Minibinder designs against a bacterial HxlR family transcriptional regulator

A tyrosine at the start of a helix marks this site on the target, a bacterial transcriptional regulator of the HxlR family. Around it lie several arginines, a lysine, a few acidic residues and a proline-rich loop between two strands. The binder is a helical miniprotein of 69 residues. All structures here are computed, as is every verdict on whether an edit helps, harms or preserves binding; nothing is measured.

Target sequence: MPKSYSCPVELTVDVVGGRWRTVLLAHLKEGVHRYGELRRLTPGISEKMLSQRLRELEADGLISRKDLGTVPPHVEYDLTDEGRSLTPVLQALYDWGVARAERTGVSIDVP

Starting binder: SLYDEYLAILFAEGGSYEETEDRFYDILNDLADQADEAEKRGEDPKPYWDAFDGFSALLRALIEAHARQ

Structure prediction before any mutation:
């Protein structure tokens, strides 16, 4: 990634930014490992988008892919050590979102 | 074809509805990955996307049929 940044927050946003990347990382942090589970927990994401986001996260070194070697394929995802290092960041985002939803009356519909 | 190959595998295996649904999702993910890899190799990704679309339609039908039970 030959990018330069004027602020470390900008780097963080490029890596974990967007609703889908952050939400997927949060599900993985909570122990969700299989593509179908991730799809069911992320309403509104298309299967094409889910696959693309997982490939991006893998390419960035935040998640790893484990092929269980079955036919048909059975693949599981997990956070790498670097992905796990995002835990405090993900927790802060979650906590702030909860507080904001309470303050503003925004509904959080858990799937 | 790749579509026919995966169809044969799905029908050769038993399992619960939930296991079948997960197999569909895993196949869709695999086809999307293969399409992306084909594009990176300079190959035509269309056969993989065609298969993807076919399995996506079948998965929708499976989910709808199950919901009526």
């Amino acid at each position: 990634m030959p990018k330069s940044y004027s602020c470390p927050v900008e780097l963080t946003v490029d890596v974990v930014g967007g609703r889908w990347r952050t939400v997927l990382l949060a599900h993985l942090k909570e122990g969700v490992h299989r593509y179908g589970e991730l799809r069911r927990l992320t309403p509104g994401i298309s299967e094409k988008m889910l696959s693309q986001r997982l490939r991006e996260l893998e390419a960035d070194g935040l998640i790893s892919r484990k092929d269980l070697g079955t036919v048909p394929p059975h693949v599981e995802y997990d956070l790498t050590d670097e992905g796990r290092s995002l835990t405090p960041v993900l927790q802060a985002l979650y906590d702030w979102g909860v507080a904001r939803a309470e303050r503003t009356g925004v509904s959080i519909d858990v799937p | 074809s790749l579509y026919d190959e995966y169809l044969a595998i799905l029908f050769a295996e038993g399992g619960s509805y939930e296991e079948t649904e997960d197999r569909f999702y895993d196949i869709l993910n695999d086809l999307a990955d293969q399409a992306d890899e084909a594009e990176k190799r300079g190959e035509d990704p269309k056969p993989y996307w065609d298969a993807f679309d076919g399995f996506s339609a079948l998965l929708r039908a499976l989910i709808e049929a199950h919901a009526r039970q």

The binder's second helix runs across the site, meeting target Arg40, Tyr35 and Arg55, while its third helix faces target Glu47 and Lys48. Each design is compared with the parent, meaning the best design up to that point.

The first design changes binder asparagine 29 to aspartate, and predicted binding is stronger. The asparagine lies against target Tyr35 and hydrogen bonds to Ser51 and Tyr77. Aspartate gives up the Ser51 bond but keeps both tyrosine contacts and adds salt bridges to Arg55 and Arg65. A negative charge on nearly the same shape probably suits this basic patch. This design becomes the parent.

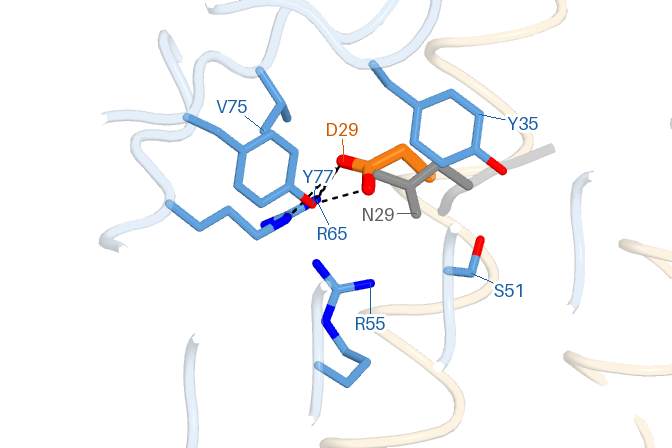
Asparagine 29 to aspartate, with the old side chain in gray, the new one in orange, and target residues including Tyr35, Arg55, Arg65 and Tyr77 in blue. Only one of the repeated predictions is pictured each time, with dashes for its possible hydrogen bonds; only those that persist from model to model count as bonds in the text.

Changing aspartate 30 to lysine together with aspartate 33 to phenylalanine gives higher predicted affinity. In the second helix, binder Asp30 sits near the like charge of target Asp67; lysine turns that into a salt bridge and also touches Val75. Phe33 trades a salt bridge with target Arg65 for packing against Arg55 and Arg65. Relief of the repulsion is a plausible cause, though the edits are not separated. Both are carried forward.

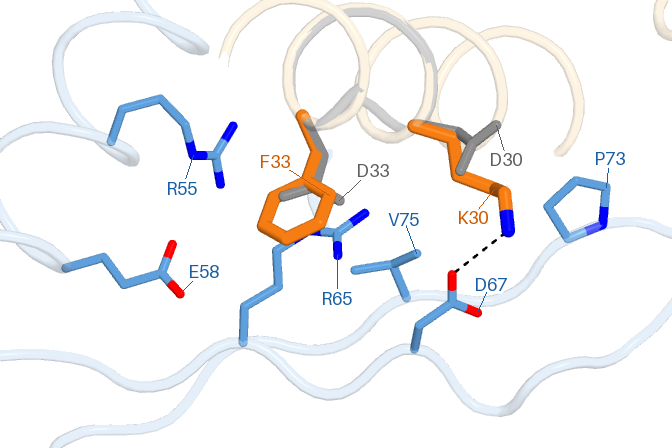
Aspartate 30 to lysine and aspartate 33 to phenylalanine, with target Arg55, Arg65, Asp67 and Val75.

With glutamate 21 to isoleucine, the predicted effect is negative. Binder Glu21, early in the second helix, forms a salt bridge with target Arg40. Isoleucine has no charge to offer and only grazes the arginine, which likely explains the decline. The parent keeps Glu21.

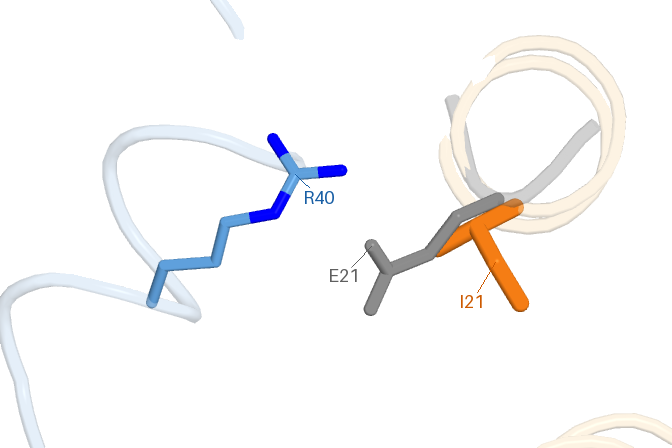
Glutamate 21 to isoleucine, beside target Arg40.

Tyrosine 25 to arginine is far inferior by the score. The binder's tyrosine ring rests on target Tyr35, Gly36 and Arg39. Arginine keeps these neighbors and gains a salt bridge to Glu47, but brings its positive charge close to Arg39 and Arg40. That repulsion and the loss of the flat ring seem to outweigh the new bridge, and the edit is dropped.

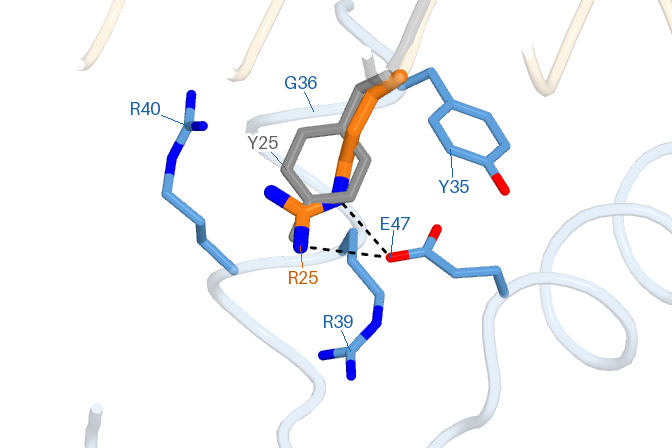
Tyrosine 25 to arginine, among target Tyr35, Gly36, Arg39, Arg40 and Glu47.

The next design combines arginine 23 to glutamate with phenylalanine 33 to valine, and its predicted binding is stronger. Neither position changes partners: binder residue 23 still touches target Pro72, and residue 33 still meets Arg55 and Arg65. Elsewhere, binder Glu19 gains a salt bridge to target Arg34, and the first helix shifts its contact from Val71 and Pro72 to Pro73. A more negative binder may suit this basic surface, but the contacts cannot assign credit to either edit. This is the new parent.

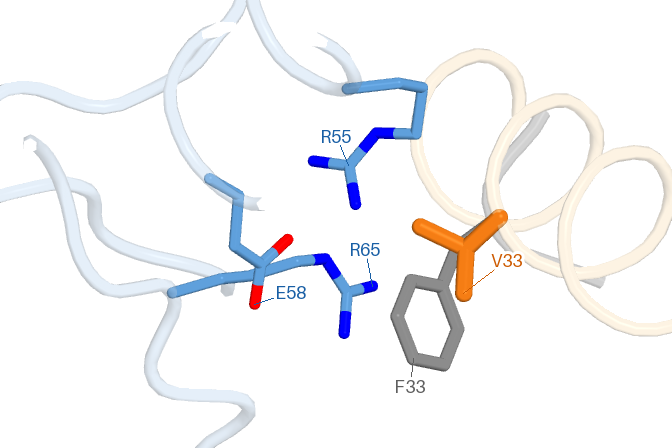
Phenylalanine 33 to valine, with target Arg55, Glu58 and Arg65.

For leucine 28 to tyrosine, predicted affinity is much lower. Binder Leu28, midway along the second helix, lies against target Glu47. Tyrosine keeps that contact and reaches Tyr35, while the hydrogen bond from binder Ser56 to Glu47 disappears. The larger ring may crowd the area, although the contacts do not fully explain so large a drop. Leucine stays.

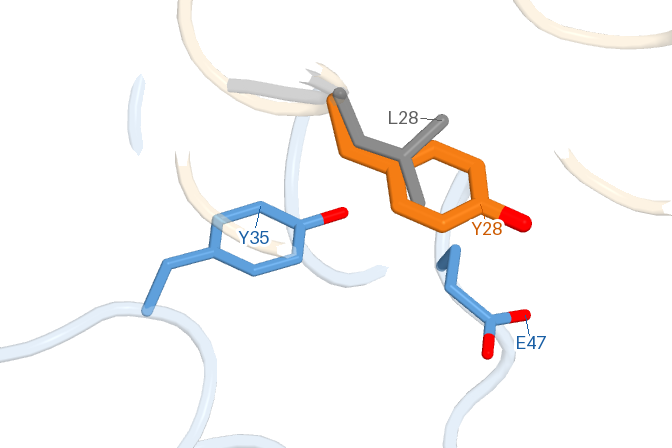
Leucine 28 to tyrosine, next to target Tyr35 and Glu47.

Aspartate 26 to glycine, paired with phenylalanine 52 to tryptophan, has a strongly negative predicted effect. The complex can no longer be modelled reliably, so only the old contacts are known. Binder Asp26 forms a salt bridge with target Arg34, touches Pro73, His74 and Val75, and hydrogen bonds to the Val75 backbone. Phe52, in the third helix, covers target Glu47, Lys48 and Ser51. Glycine removes an anchoring side chain and tryptophan adds bulk; either could be responsible, and neither is kept.

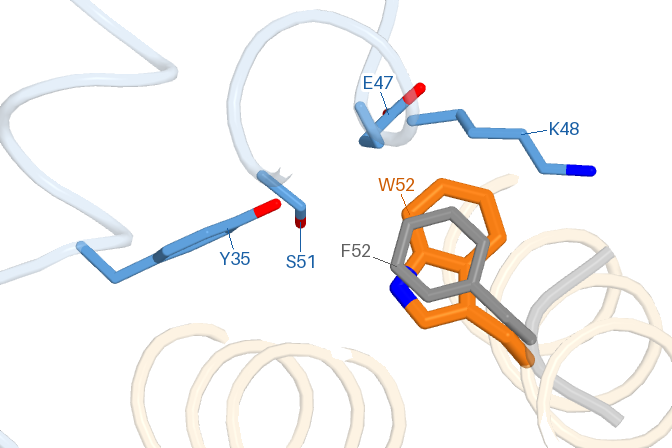
Phenylalanine 52 to tryptophan, with target Tyr35, Glu47, Lys48 and Ser51.

Predicted binding is weaker when aspartate 53 becomes asparagine. The aspartate, on the binder's third helix, pairs with target Lys48, whereas the neutral amide finds no lasting partner. Since the two are similar in size, the charge appears to be what matters. The parent is retained.

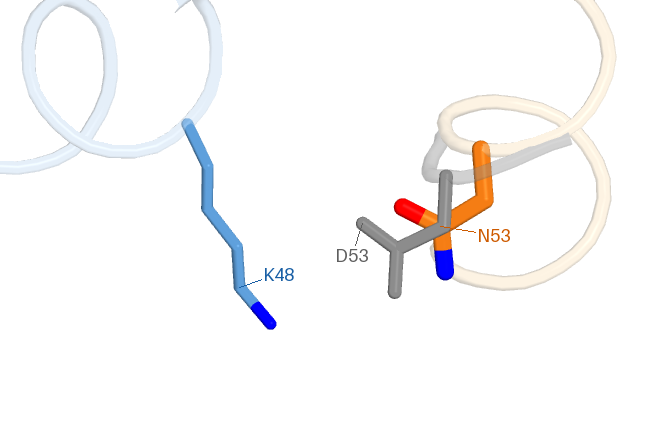
Aspartate 53 to asparagine, near target Lys48.

Glutamate 21 to aspartate is inferior by the score. The charge is preserved, but the shorter side chain hardly reaches target Arg40, and the bridge from binder Glu19 to target Arg34 also goes. Together with the isoleucine result, this suggests that position 21 needs both charge and length. Glutamate remains.

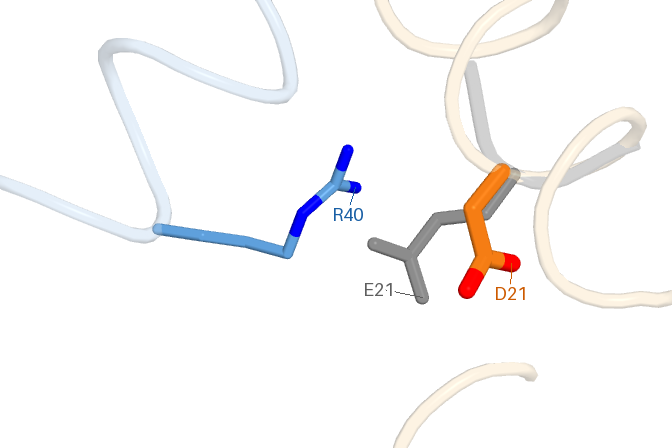
Glutamate 21 to aspartate, beside target Arg40.

A design with aspartate 26 to methionine and aspartate 29 to asparagine has far lower predicted affinity. Binder Met26 touches target Pro72 and Pro73 but loses the Arg34 salt bridge and the Val75 backbone bond. Asn29 holds on to target Tyr35 and Tyr77 but gives up the bridge to Arg65. Its likely cost echoes the first design, but the share of each edit is unknown. Both are discarded.

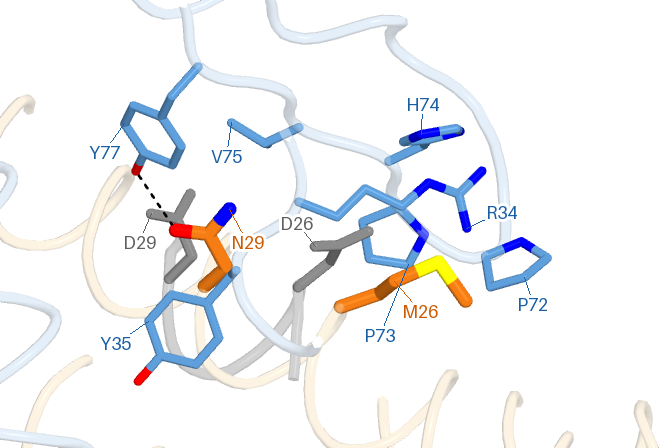
Aspartate 26 to methionine and aspartate 29 to asparagine, with target Arg34, Tyr35, Pro73, Val75 and Tyr77.

When glutamate 19 to lysine accompanies arginine 60 to asparagine, the predicted effect is negative. Binder Glu19, near the start of the second helix, pairs with target Arg34, and lysine makes no stable contact in its place. On the third helix, Asn60 falls almost out of reach of target Glu47, the arginine's salt-bridge partner. Either loss could contribute, and the parent stands.

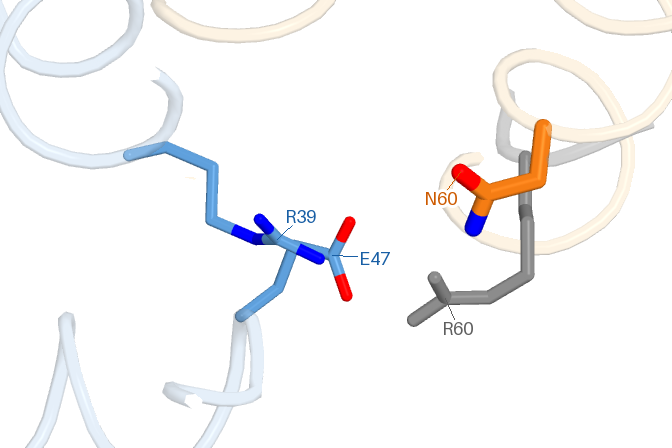
Arginine 60 to asparagine, with target Arg39 and Glu47.

Glutamate 19 to asparagine, made alone, gives weaker predicted binding. Like lysine, asparagine fails to engage target Arg34, and the binder's first helix also loses touch with Pro73. Position 19 seems to be worth keeping acidic even without a competing edit at 60, so the glutamate stays.

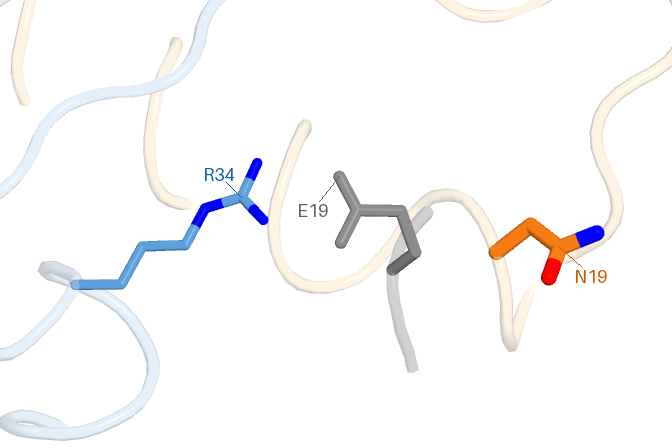
Glutamate 19 to asparagine, near target Arg34.

Tyrosine 25 to glutamate plus aspartate 29 to tryptophan is greatly inferior by the score. No dependable binding arrangement emerges. The pair removes the binder's ring from target Tyr35, Gly36 and Arg39, and replaces the small acid that binds Arg65 and Tyr77 with a bulky neutral group. Disturbing both of these partners of Tyr35 may be too much for the interface. Neither edit goes forward.

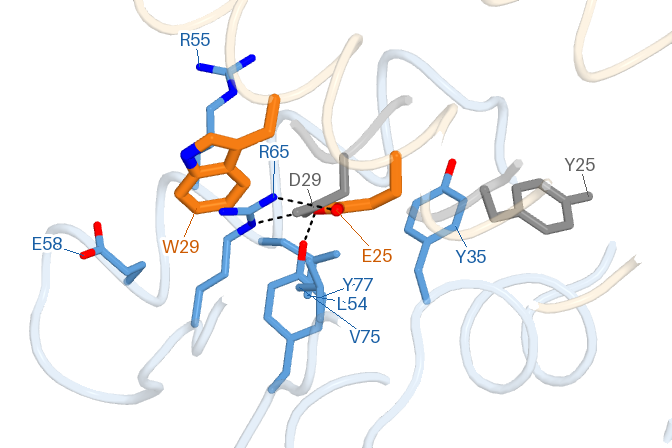
Tyrosine 25 to glutamate and aspartate 29 to tryptophan, with target Tyr35, Arg55, Arg65 and Tyr77.

Predicted affinity is lower for glutamate 5 to aspartate combined with aspartate 22 to glycine. In the binder's first helix, residue 5 touches target Pro73 either way. Gly22 escapes the like charge of target Glu37, but loses the Arg40 salt bridge and most contact with Arg34; glycine also tends to loosen helices. The contacts point toward position 22, though it is not tested alone. The parent is unchanged.

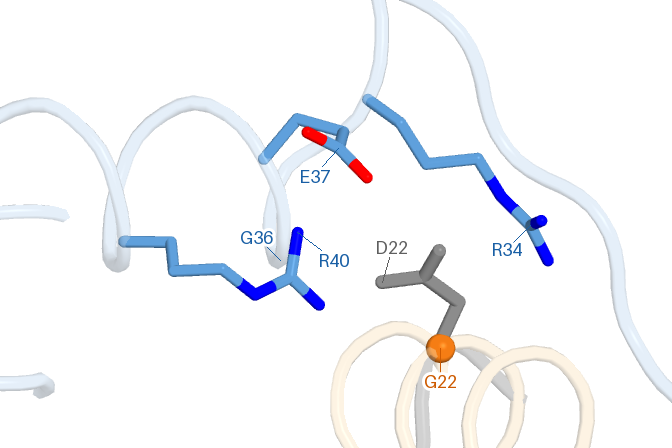
Aspartate 22 to glycine, with target Arg34, Glu37 and Arg40.

The predicted effect of aspartate 29 to glycine is negative. Without a side chain, this position only brushes target Tyr35 and Ser51, and its bonds to Arg65 and Tyr77 vanish. Binder Ser56 and Arg60 also let go of target Glu47, suggesting that Asp29 helps seat the whole binder. Aspartate is kept.

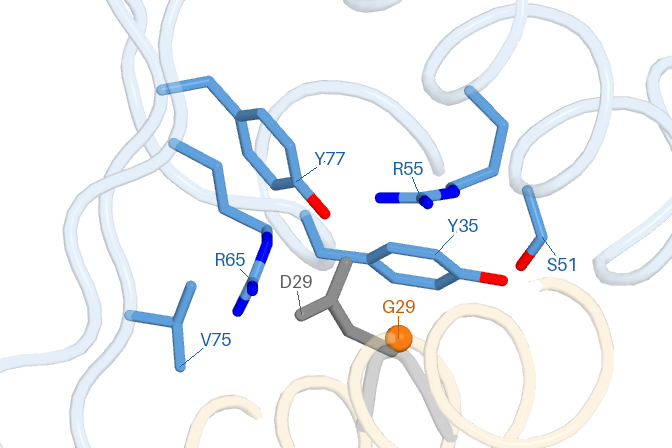
Aspartate 29 to glycine, with target Tyr35, Ser51, Arg65 and Tyr77.

Arginine 60 to asparagine, on its own, leaves predicted binding weaker. The short neutral side chain cannot replace the salt bridge to target Glu47, which probably accounts for the result. This edit may therefore also have contributed to the decline when paired with Lys19. It is not adopted.

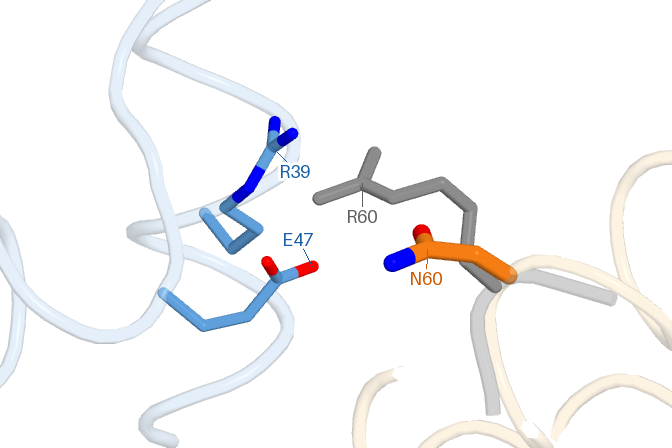
Arginine 60 to asparagine as a single edit, with target Arg39 and Glu47.

The best design overall is the fifth, which differs from the start by Glu23, Asp29, Lys30 and Val33. Its predicted binding is far stronger than the starting binder's, and its interface is modelled with confidence.

Final binder: SLYDEYLAILFAEGGSYEETEDEFYDILDKLAVQADEAEKRGEDPKPYWDAFDGFSALLRALIEAHARQ

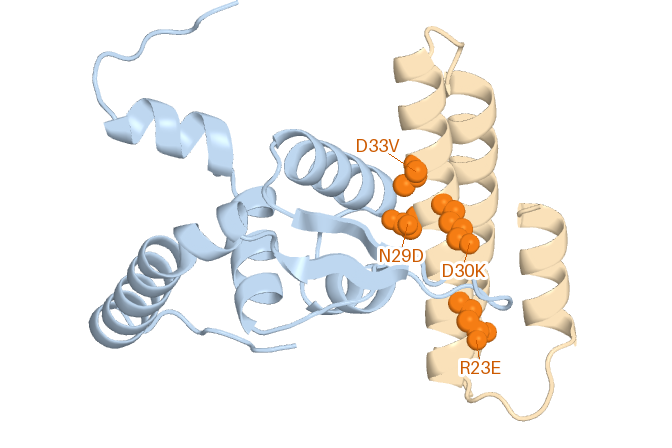
The final complex, with the target in pale blue, the binder in pale orange and the side chains that differ from the start as orange spheres.

The predictions favor a second helix that presents acids to the target's arginines. Single edits support aspartate at binder position 29, between target Arg65, Tyr35 and Tyr77, a full-length glutamate at 21 for Arg40, and glutamate at 19 for Arg34. Paired edits point less directly to aspartates at 22 and 26, lysine at 30 opposite target Asp67, glutamate at 23 and valine at 33. Binder Tyr25 and Leu28 supply packing, and the third helix does best with Asp53 for target Lys48 and Arg60 for Glu47, alongside Phe52. The predictions disfavor positive charge at 25, extra bulk at 28 and possibly 52, and any shortening or neutralizing that breaks the salt bridges at 19, 21, 29, 53 or 60.